# Tuning a nanobody against a DUF995 protein

The target is a DUF995 domain-containing protein from Hyphomicrobiales bacteria, and the binder is a 118-residue nanobody.

Target sequence: MPIRALAFSLIIAGFAGGVSAAGAAETFRQLKGSEIAARFKGMEFTDDEVHWAYVFDRSGRLSSFSMGKKGTGAWRVEKDKLCLDRGSEQGCYEVWTSSRNAQLRQPGSDIFEEGILQTPAARQ

Starting nanobody: QVQLVESGGGLVQPGGSLRLSCVDSRSILSNYIKNWYRQAPGKERELVAALLPDGDALYADSVKGRFTISRDNAKNTVYLQMRDLKPEDTAVYYCNLLDKTTYELLPWGQGTQVTVSS

The predicted pose of the binder on its target:
């Protein structure tokens, strides 16, 4: 019989070393106002696939980039919400985060925007 | 406590002009974003104009081209110059500052009433 060098080969640490680092299900936590300010100031909020971005400047300026167009606005914290003022549109959102993702959730709605927070990209 | 005092409101006819003033009692707050908000009857407050620290200005679409926000540093005063006023501009106008540390607005003052009637 060979336990076989084959079976022994299959037991070779290859699978022992192949332990997946598969993490637990992504868990989101709602941020308080001070946490919102800390996480967003100076950062870019963007979607990997749709190629939109919001840059939360430390001055309180909000810059938006979508489909090659630029927009200007303002951002602020009100209580425990992130408020965006974009001229034609103003709204305040709950902020929920995981280890890497953030969601802007409209109170009383199932609709939200999801993206990542990262250092702002250089732009022309 | 910072105290912002709005003035310059009044009754004007459509097409008229007004200049609102907001005295910024704290000269050390020159790096703050200066805002004008308004609240019409039965509506929520909305941002009308913001003067950003770098000198750029943001305007609501409904007032762009008609309103101008500015500041006189020597007088610690922020202005909202309103031209071509329309009945839908009728509201109480408030100025406020954005705290650079917390990113929260200060408590609201009394505001100044602007009434545009035909």
């Amino acid at each position: 019989m060979p336990i076989r060098a084959l079976a022994f080969s299959l037991i070779i640490a290859g699978f022992a070393g192949g332990v997946s680092a598969a993490g637990a299900a992504e868990t989101f936590r709602q941020l308080k106002g001070s946490e919102i300010a800390a996480r967003f100031k100076g950062m870019e909020f963007t979607d990997d696939e749709v190629h939109w971005a919001y840059v939360f400047d430390r001055s309180g300026r909000l810059s938006s980039f979508s489909m090659g167009k630029k927009g200007t606005g303002a951002w602020r914290v009100e209580k425990d919400k992130l408020c965006l003022d974009r001229g034609s549109e103003q709204g305040c959102y709950e902020v929920w985060t995981s280890s890497r993702n953030a969601q802007l959730r409209q109170p009383g709605s199932d609709i939200f925007e999801e993206g990542i927070l990262q250092t702002p990209a250089a732009r022309q | 406590q910072v105290q912002l005092v709005e003035s310059g409101g009044g009754l004007v006819q459509p097409g008229g002009s007004l200049r609102l003033s907001c005295v910024d009692s704290r000269s050390i707050l020159s790096n703050y974003i200066k805002n004008w908000y308004r609240q019409a009857p039965g509506k929520e407050r909305e941002l009308v104009a913001a003067l950003l620290p770098d000198g750029d200005a943001l305007y609501a679409d409904s007032v762009k081209g008609r309103f101008t926000i500015s500041r006189d540093n020597a007088k610690n005063t922020v202005y909202l110059q309103m031209r071509d006023l329309k009945p839908e501009d009728t509201a109480v106008y408030y100025c406020n500052l954005l705290d650079k540390t917390t990113y929260e607005l200060l408590p609201w003052g009394q505001g100044t009433q602007v009434t545009v009637s035909s």

The site consists mostly of the target's strands and loops. It includes the stretch from Asp57 to Arg61, a strand from Thr72 to Val77, and the residues from Asp85 to Gln90, with Ala37 and Lys41 also in reach. The nanobody meets it with all three binding loops (CDRs) and part of its framework.

Every structure and outcome here is computed, and none has been measured. Residues are numbered sequentially along each chain, without an antibody numbering scheme. Each design edits the best design so far and is compared with it.

## 1. Leu52Gly + Tyr103Lys

The nanobody's Leu52, in CDR2, rests against the target's Arg61. Tyr103, in CDR3, touches the target's Lys41, Arg58, Trp75 and Val77, and hydrogen-bonds to the backbone at Arg58 and Val77.

Predicted affinity falls sharply, and no reliable complex emerges. Glycine removes a packing surface, while lysine brings positive charge to an already basic patch. Either could be responsible.

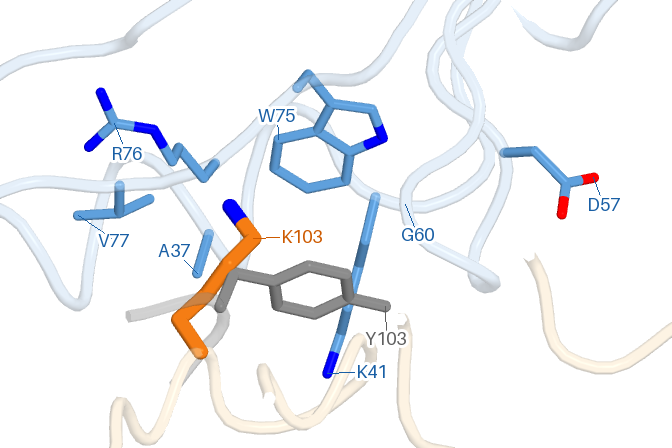
Tyr103Lys laid onto the earlier pose near Lys41, Trp75 and Val77, with the old side chain gray, the new one orange and target residues blue. Each close-up shows one of several predicted models, with close polar atoms joined by dashes; only those that persist from model to model count as bonds in the text.

## 2. Tyr103Ile

This edit changes only Tyr103, whose ring lies among the target's Lys41, Arg58, Trp75 and Val77.

Again there is a large fall in predicted affinity, with no dependable pose to inspect. Isoleucine lacks the flat ring and hydroxyl, and its branching close to the backbone may sit badly here.

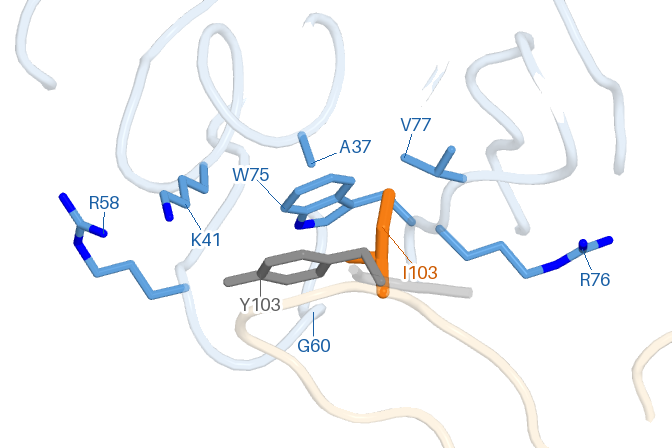
Tyr103Ile laid onto the earlier pose, near the target's Lys41, Arg58, Trp75 and Val77.

## 3. Leu52Phe + Leu58Phe

Two CDR2 leucines become aromatic. Leu52 touches the target's Arg61, and Leu58 lies across the target's Thr72, Gly73 and Ala74.

Predicted affinity rises, and both edits are carried forward. Phe52 covers the target's Gly60 as well as Arg61, while Phe58 trades Ala74 for Arg86 and Gly87. The nanobody's Arg45 and Asp61 also gain hydrogen bonds to the target's Gln90 and Gly87, respectively. Flat rings plausibly suit the backbone that glycines leave exposed, though this design cannot divide the credit.

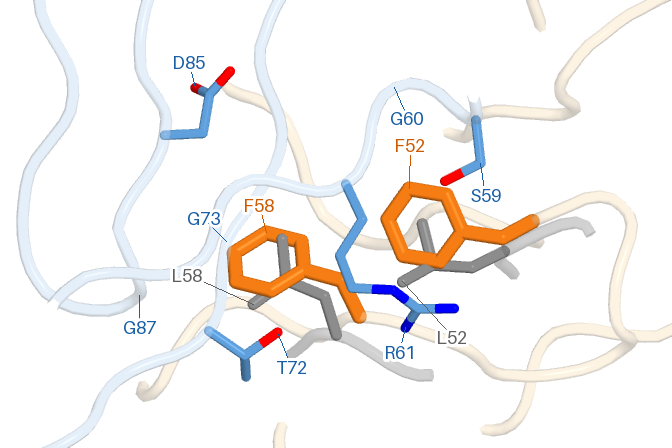
Leu52Phe + Leu58Phe with the target's Gly60, Arg61, Thr72, Gly73 and Gly87.

## 4. Leu98Trp

Leu98, in CDR3, leans on the target's Arg76.

The edit brings a steep fall in predicted affinity. Trp98 keeps Arg76 and adds Ala74, but the nanobody loses its hydrogen bond to Gln90 and some CDR2 packing against Ser59 and Arg61. The bulky ring probably pushes the surrounding interface out of place.

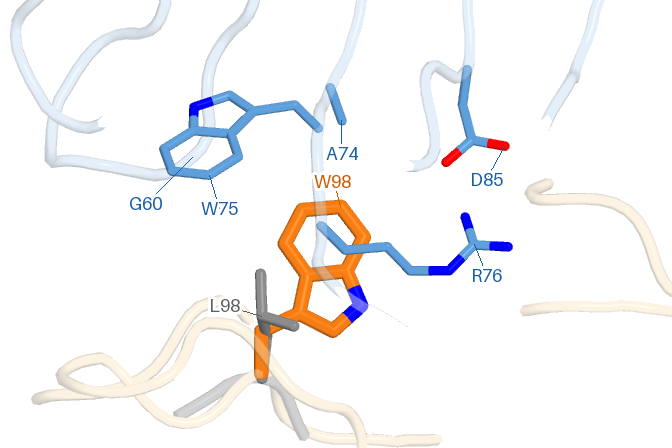
Leu98Trp beside the target's Ala74, Trp75 and Arg76.

## 5. Ile33Thr

In the best design so far, Ile33 of CDR1 sits against the target's Ser59.

With threonine, predicted affinity rises, and the edit is kept. Thr33 hydrogen-bonds to the backbone of Ser59, which the nanobody's Phe52 now touches too. Threonine keeps the branched shape in a smaller, polar form, which likely suits the exposed backbone of this loop.

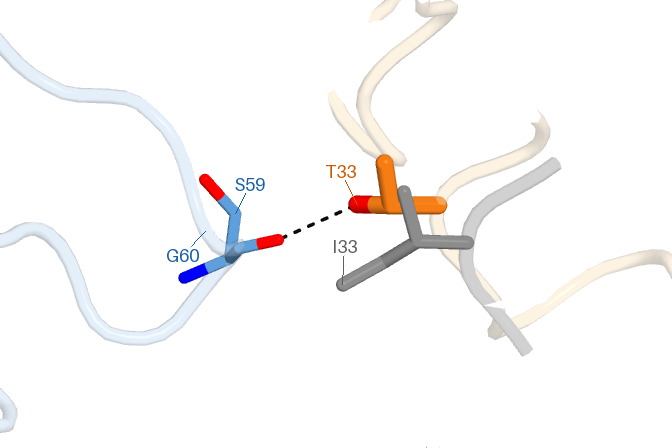
Ile33Thr next to the target's Ser59 and Gly60.

## 6. Phe52Tyr + Phe58Ile

The nanobody's Phe52 covers the target's Ser59, Gly60 and Arg61. Phe58 spans the target's Thr72, Gly73 and Asp85 to Gly87.

Predicted affinity falls. Tyr52 keeps the same partners, Ile58 retreats to the target's Thr72, Gly73 and Ala74, and the nanobody's Pro53 slips off Ser59. The added hydroxyl or the branched isoleucine may disturb how CDR2 settles, but the two effects cannot be separated.

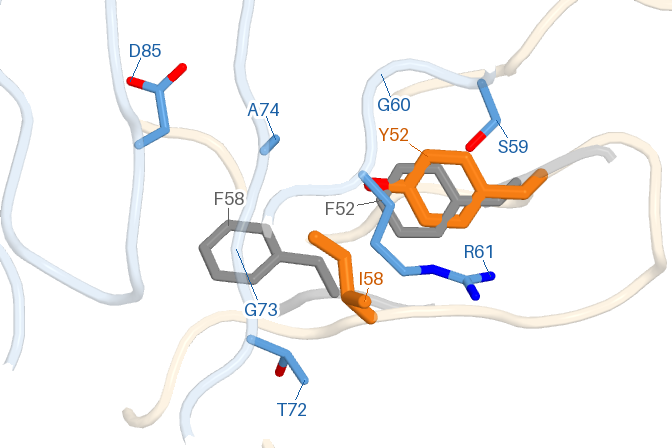
Phe52Tyr + Phe58Ile with the target's Ser59 to Arg61 and Thr72 to Ala74.

## 7. Asp56Glu + Tyr103Arg

Asp56, in CDR2, forms a salt bridge with the target's Arg61. Tyr103 occupies the patch around the target's Lys41 and Trp75.

Together the edits lower predicted affinity. Glu56 keeps the salt bridge and adds a hydrogen bond to Thr72. Arg103 retains much of the tyrosine's network and reaches the target's Ala37 and Ser59, though it no longer lies against Arg58. A positive charge near the target's Lys41 and Arg58 is a plausible cost, despite the new bonds.

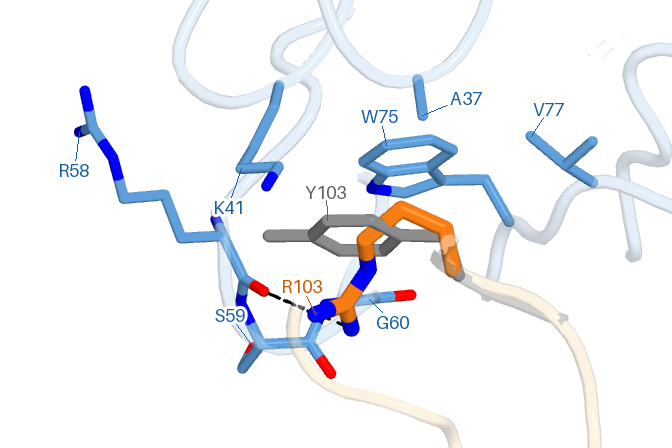
Tyr103Arg among the target's Ala37, Lys41, Arg58, Ser59, Trp75 and Val77.

## 8. Phe52Val

The nanobody's Phe52 lies over the target's Ser59, Gly60 and Arg61.

Predicted affinity falls a long way, and the modelled pose becomes uncertain. Valine is probably too short to cover a surface that both leucine and phenylalanine reach.

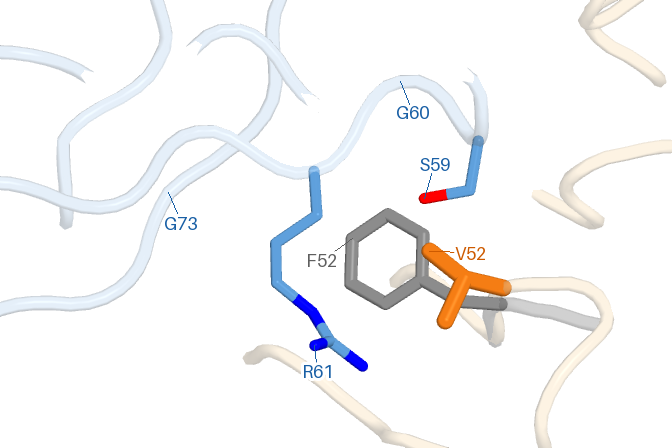
Phe52Val laid onto the earlier pose, near the target's Ser59, Gly60 and Arg61.

## 9. Asp56Glu + Phe58Leu

Asp56 pairs with the target's Arg61, while Phe58 stretches from the target's Thr72 and Gly73 to Asp85, Arg86 and Gly87.

Predicted affinity holds about level, so neither edit is kept. Glu56 preserves the salt bridge. Leu58 touches only Thr72, Gly73 and Ala74, and Phe52 loses the target's Ser59 and Gly60. Unless the edits offset each other, the ring at position 58 is dispensable, and Tyr103Arg is the likelier cause of the fall in design 7.

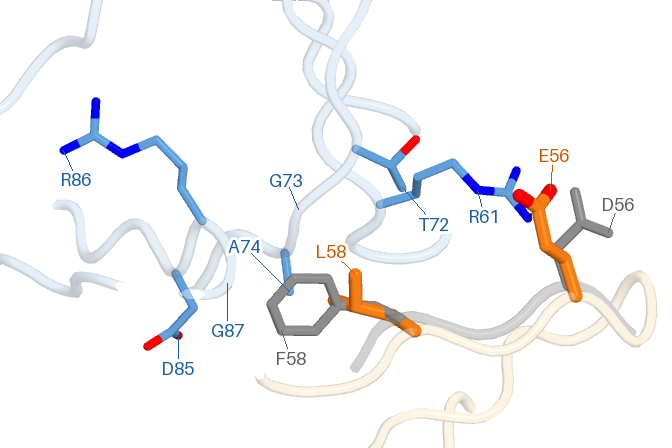
Asp56Glu + Phe58Leu with the target's Arg61, Thr72 to Ala74 and Asp85 to Gly87.

## 10. Pro53Ser + Asp54Lys

In CDR2, Pro53 rests on the target's Ser59, and Asp54 makes its own salt bridge to the target's Arg61.

This pair causes a fall in predicted affinity. Ser53 only grazes Ser59, Lys54 finds no lasting partner, and Tyr103 loses its packing against the target's Val77. Reversing a charge beside an arginine is a likely penalty, although losing proline's stiffness could also matter.

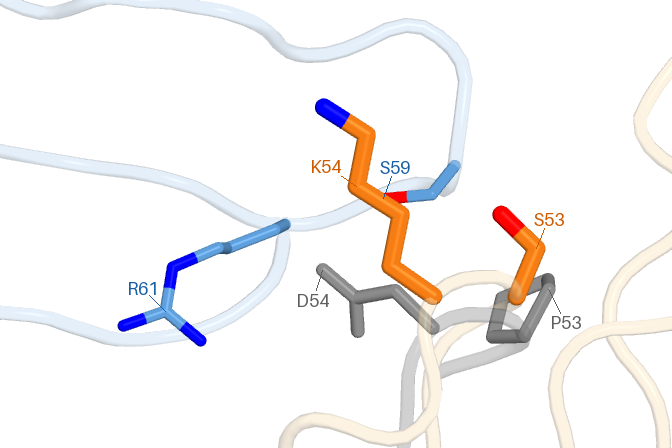
Pro53Ser + Asp54Lys beside the target's Ser59 and Arg61.

## 11. Phe58Ser

The nanobody's Phe58, which touches the target's Thr72, Gly73 and Asp85 to Gly87, becomes small and polar.

There is little change in predicted affinity, and Phe58 stays. Ser58 still touches Thr72 and Gly73 and hydrogen-bonds to the Thr72 backbone, while the nanobody's Leu47 gains a backbone hydrogen bond to Gln90. These bonds may replace the lost packing. The tolerance here also suggests that Phe52 supplied much of the gain in design 3.

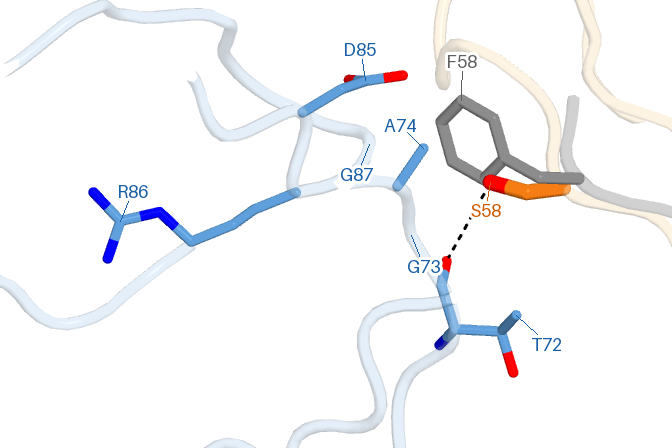
Phe58Ser with the target's Thr72 to Ala74 and Asp85 to Gly87.

## 12. Phe58Tyr + Tyr103Gly

Phe58, lying between the target's Thr72 and Gly87, gains a hydroxyl. Tyr103, set among the target's Lys41, Arg58, Trp75 and Val77, loses its side chain.

Predicted affinity falls. Tyr58 adds a hydrogen bond to the Gly87 backbone, but Gly103 keeps only the backbone bond to Val77. The nanobody's Tyr37 also loses its hydrogen bond to Arg76. The vacated space at position 103 seems the likelier cause.

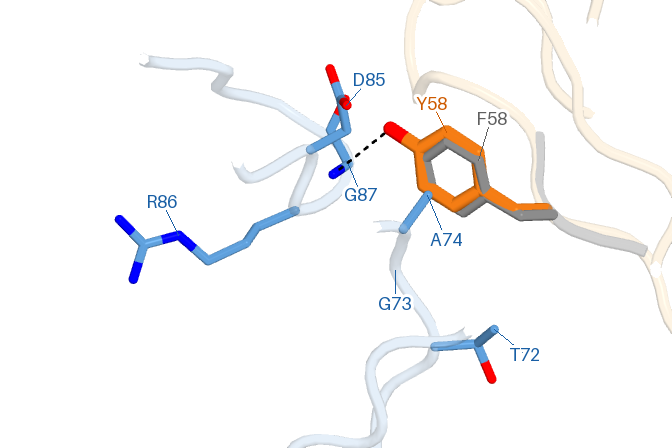
Phe58Tyr near the target's Thr72, Gly73, Asp85 and Gly87.

## 13. Tyr103Gly

Here Tyr103 alone is edited, removing the ring that touches the target's Lys41, Arg58, Trp75 and Val77.

The single edit is enough to lower predicted affinity. Gly103 holds the backbone bond to Val77, and the nanobody's Lys100 and Thr101 form backbone hydrogen bonds to Lys41, apparently without making up for the ring. Glycine costs less than isoleucine did in an earlier background, suggesting that an ill-fitting side chain can be worse than none.

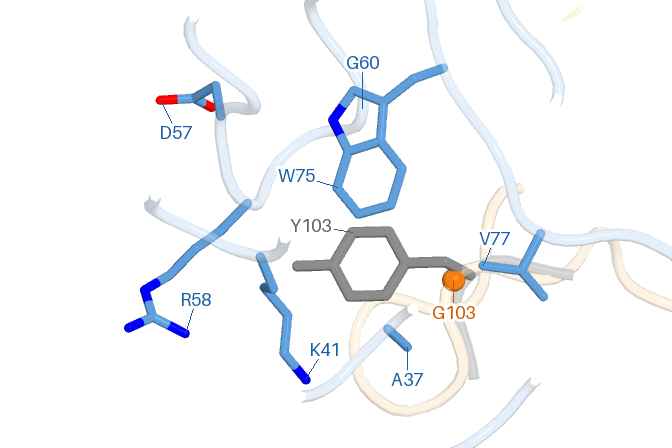
Tyr103Gly among the target's Lys41, Arg58, Trp75 and Val77.

## 14. Asp56Asn

The nanobody's Asp56 both touches the target's Arg61 and forms a salt bridge with it. Asparagine has a similar shape without the charge.

Predicted affinity is essentially unchanged, and Asp56 stays. Asn56 loses the salt bridge but remains against the arginine. The nanobody's Asp54 may already provide enough negative charge.

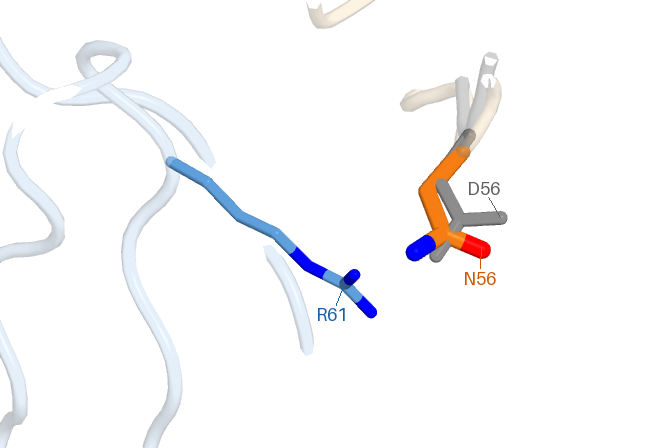
Asp56Asn beside the target's Arg61.

## 15. Thr102Ser

Thr102, in CDR3, only brushes the target's Ala37 and Val77.

Predicted affinity stays about where it was, and the edit is not kept. Ser102 makes the same faint contacts, so the missing methyl group probably contributed little.

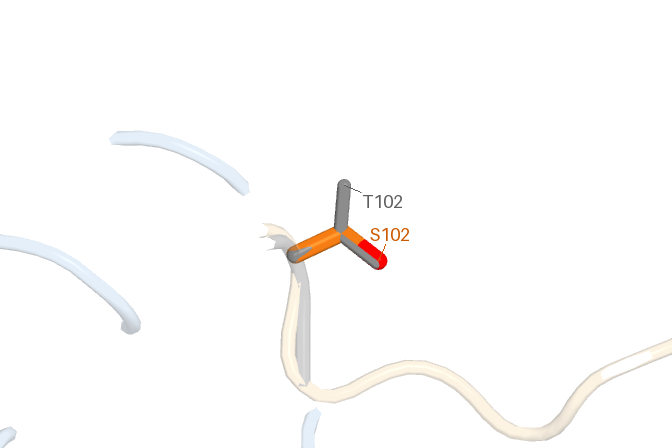
Thr102Ser, with no target residue close enough to be drawn.

## What this target wants from a binder

The best design overall is design 5, carrying Ile33Thr + Leu52Phe + Leu58Phe. Its predicted affinity is far above that of the starting nanobody, and its interface is modelled with confidence.

Final nanobody: QVQLVESGGGLVQPGGSLRLSCVDSRSILSNYTKNWYRQAPGKERELVAALFPDGDAFYADSVKGRFTISRDNAKNTVYLQMRDLKPEDTAVYYCNLLDKTTYELLPWGQGTQVTVSS

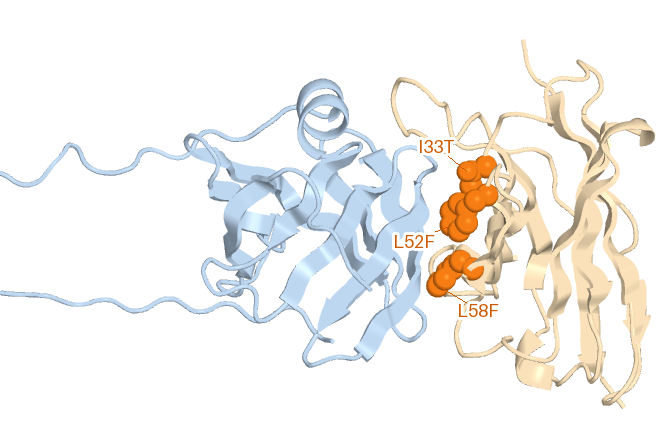
The whole final complex, with the target pale blue, the nanobody pale orange and the side chains that differ from the start as orange spheres.

The predictions favor two aromatic anchors on the nanobody. Tyr103 fills the patch formed by the target's Lys41, Arg58, Trp75 and Val77, and every design that replaces it fares worse. Phe52 covers the target's Ser59 to Arg61, where a broad hydrophobic side chain appears to fit best. Beside it, the small, polar Thr33 bonds to the target's Ser59 backbone.

They also favor keeping the nanobody's Pro53 and acidic Asp54, though these are tested only together, and the moderately sized Leu98 against the target's Arg76. There is more freedom elsewhere: position 56 accepts asparagine, position 58 accepts serine, and position 102 accepts serine too.

The predictions argue against short side chains at position 52, tryptophan at 98, isoleucine or glycine at 103 and, more tentatively, positive charge at 54 or 103. On this target, a new contact appears to help only when the surrounding interface stays well seated.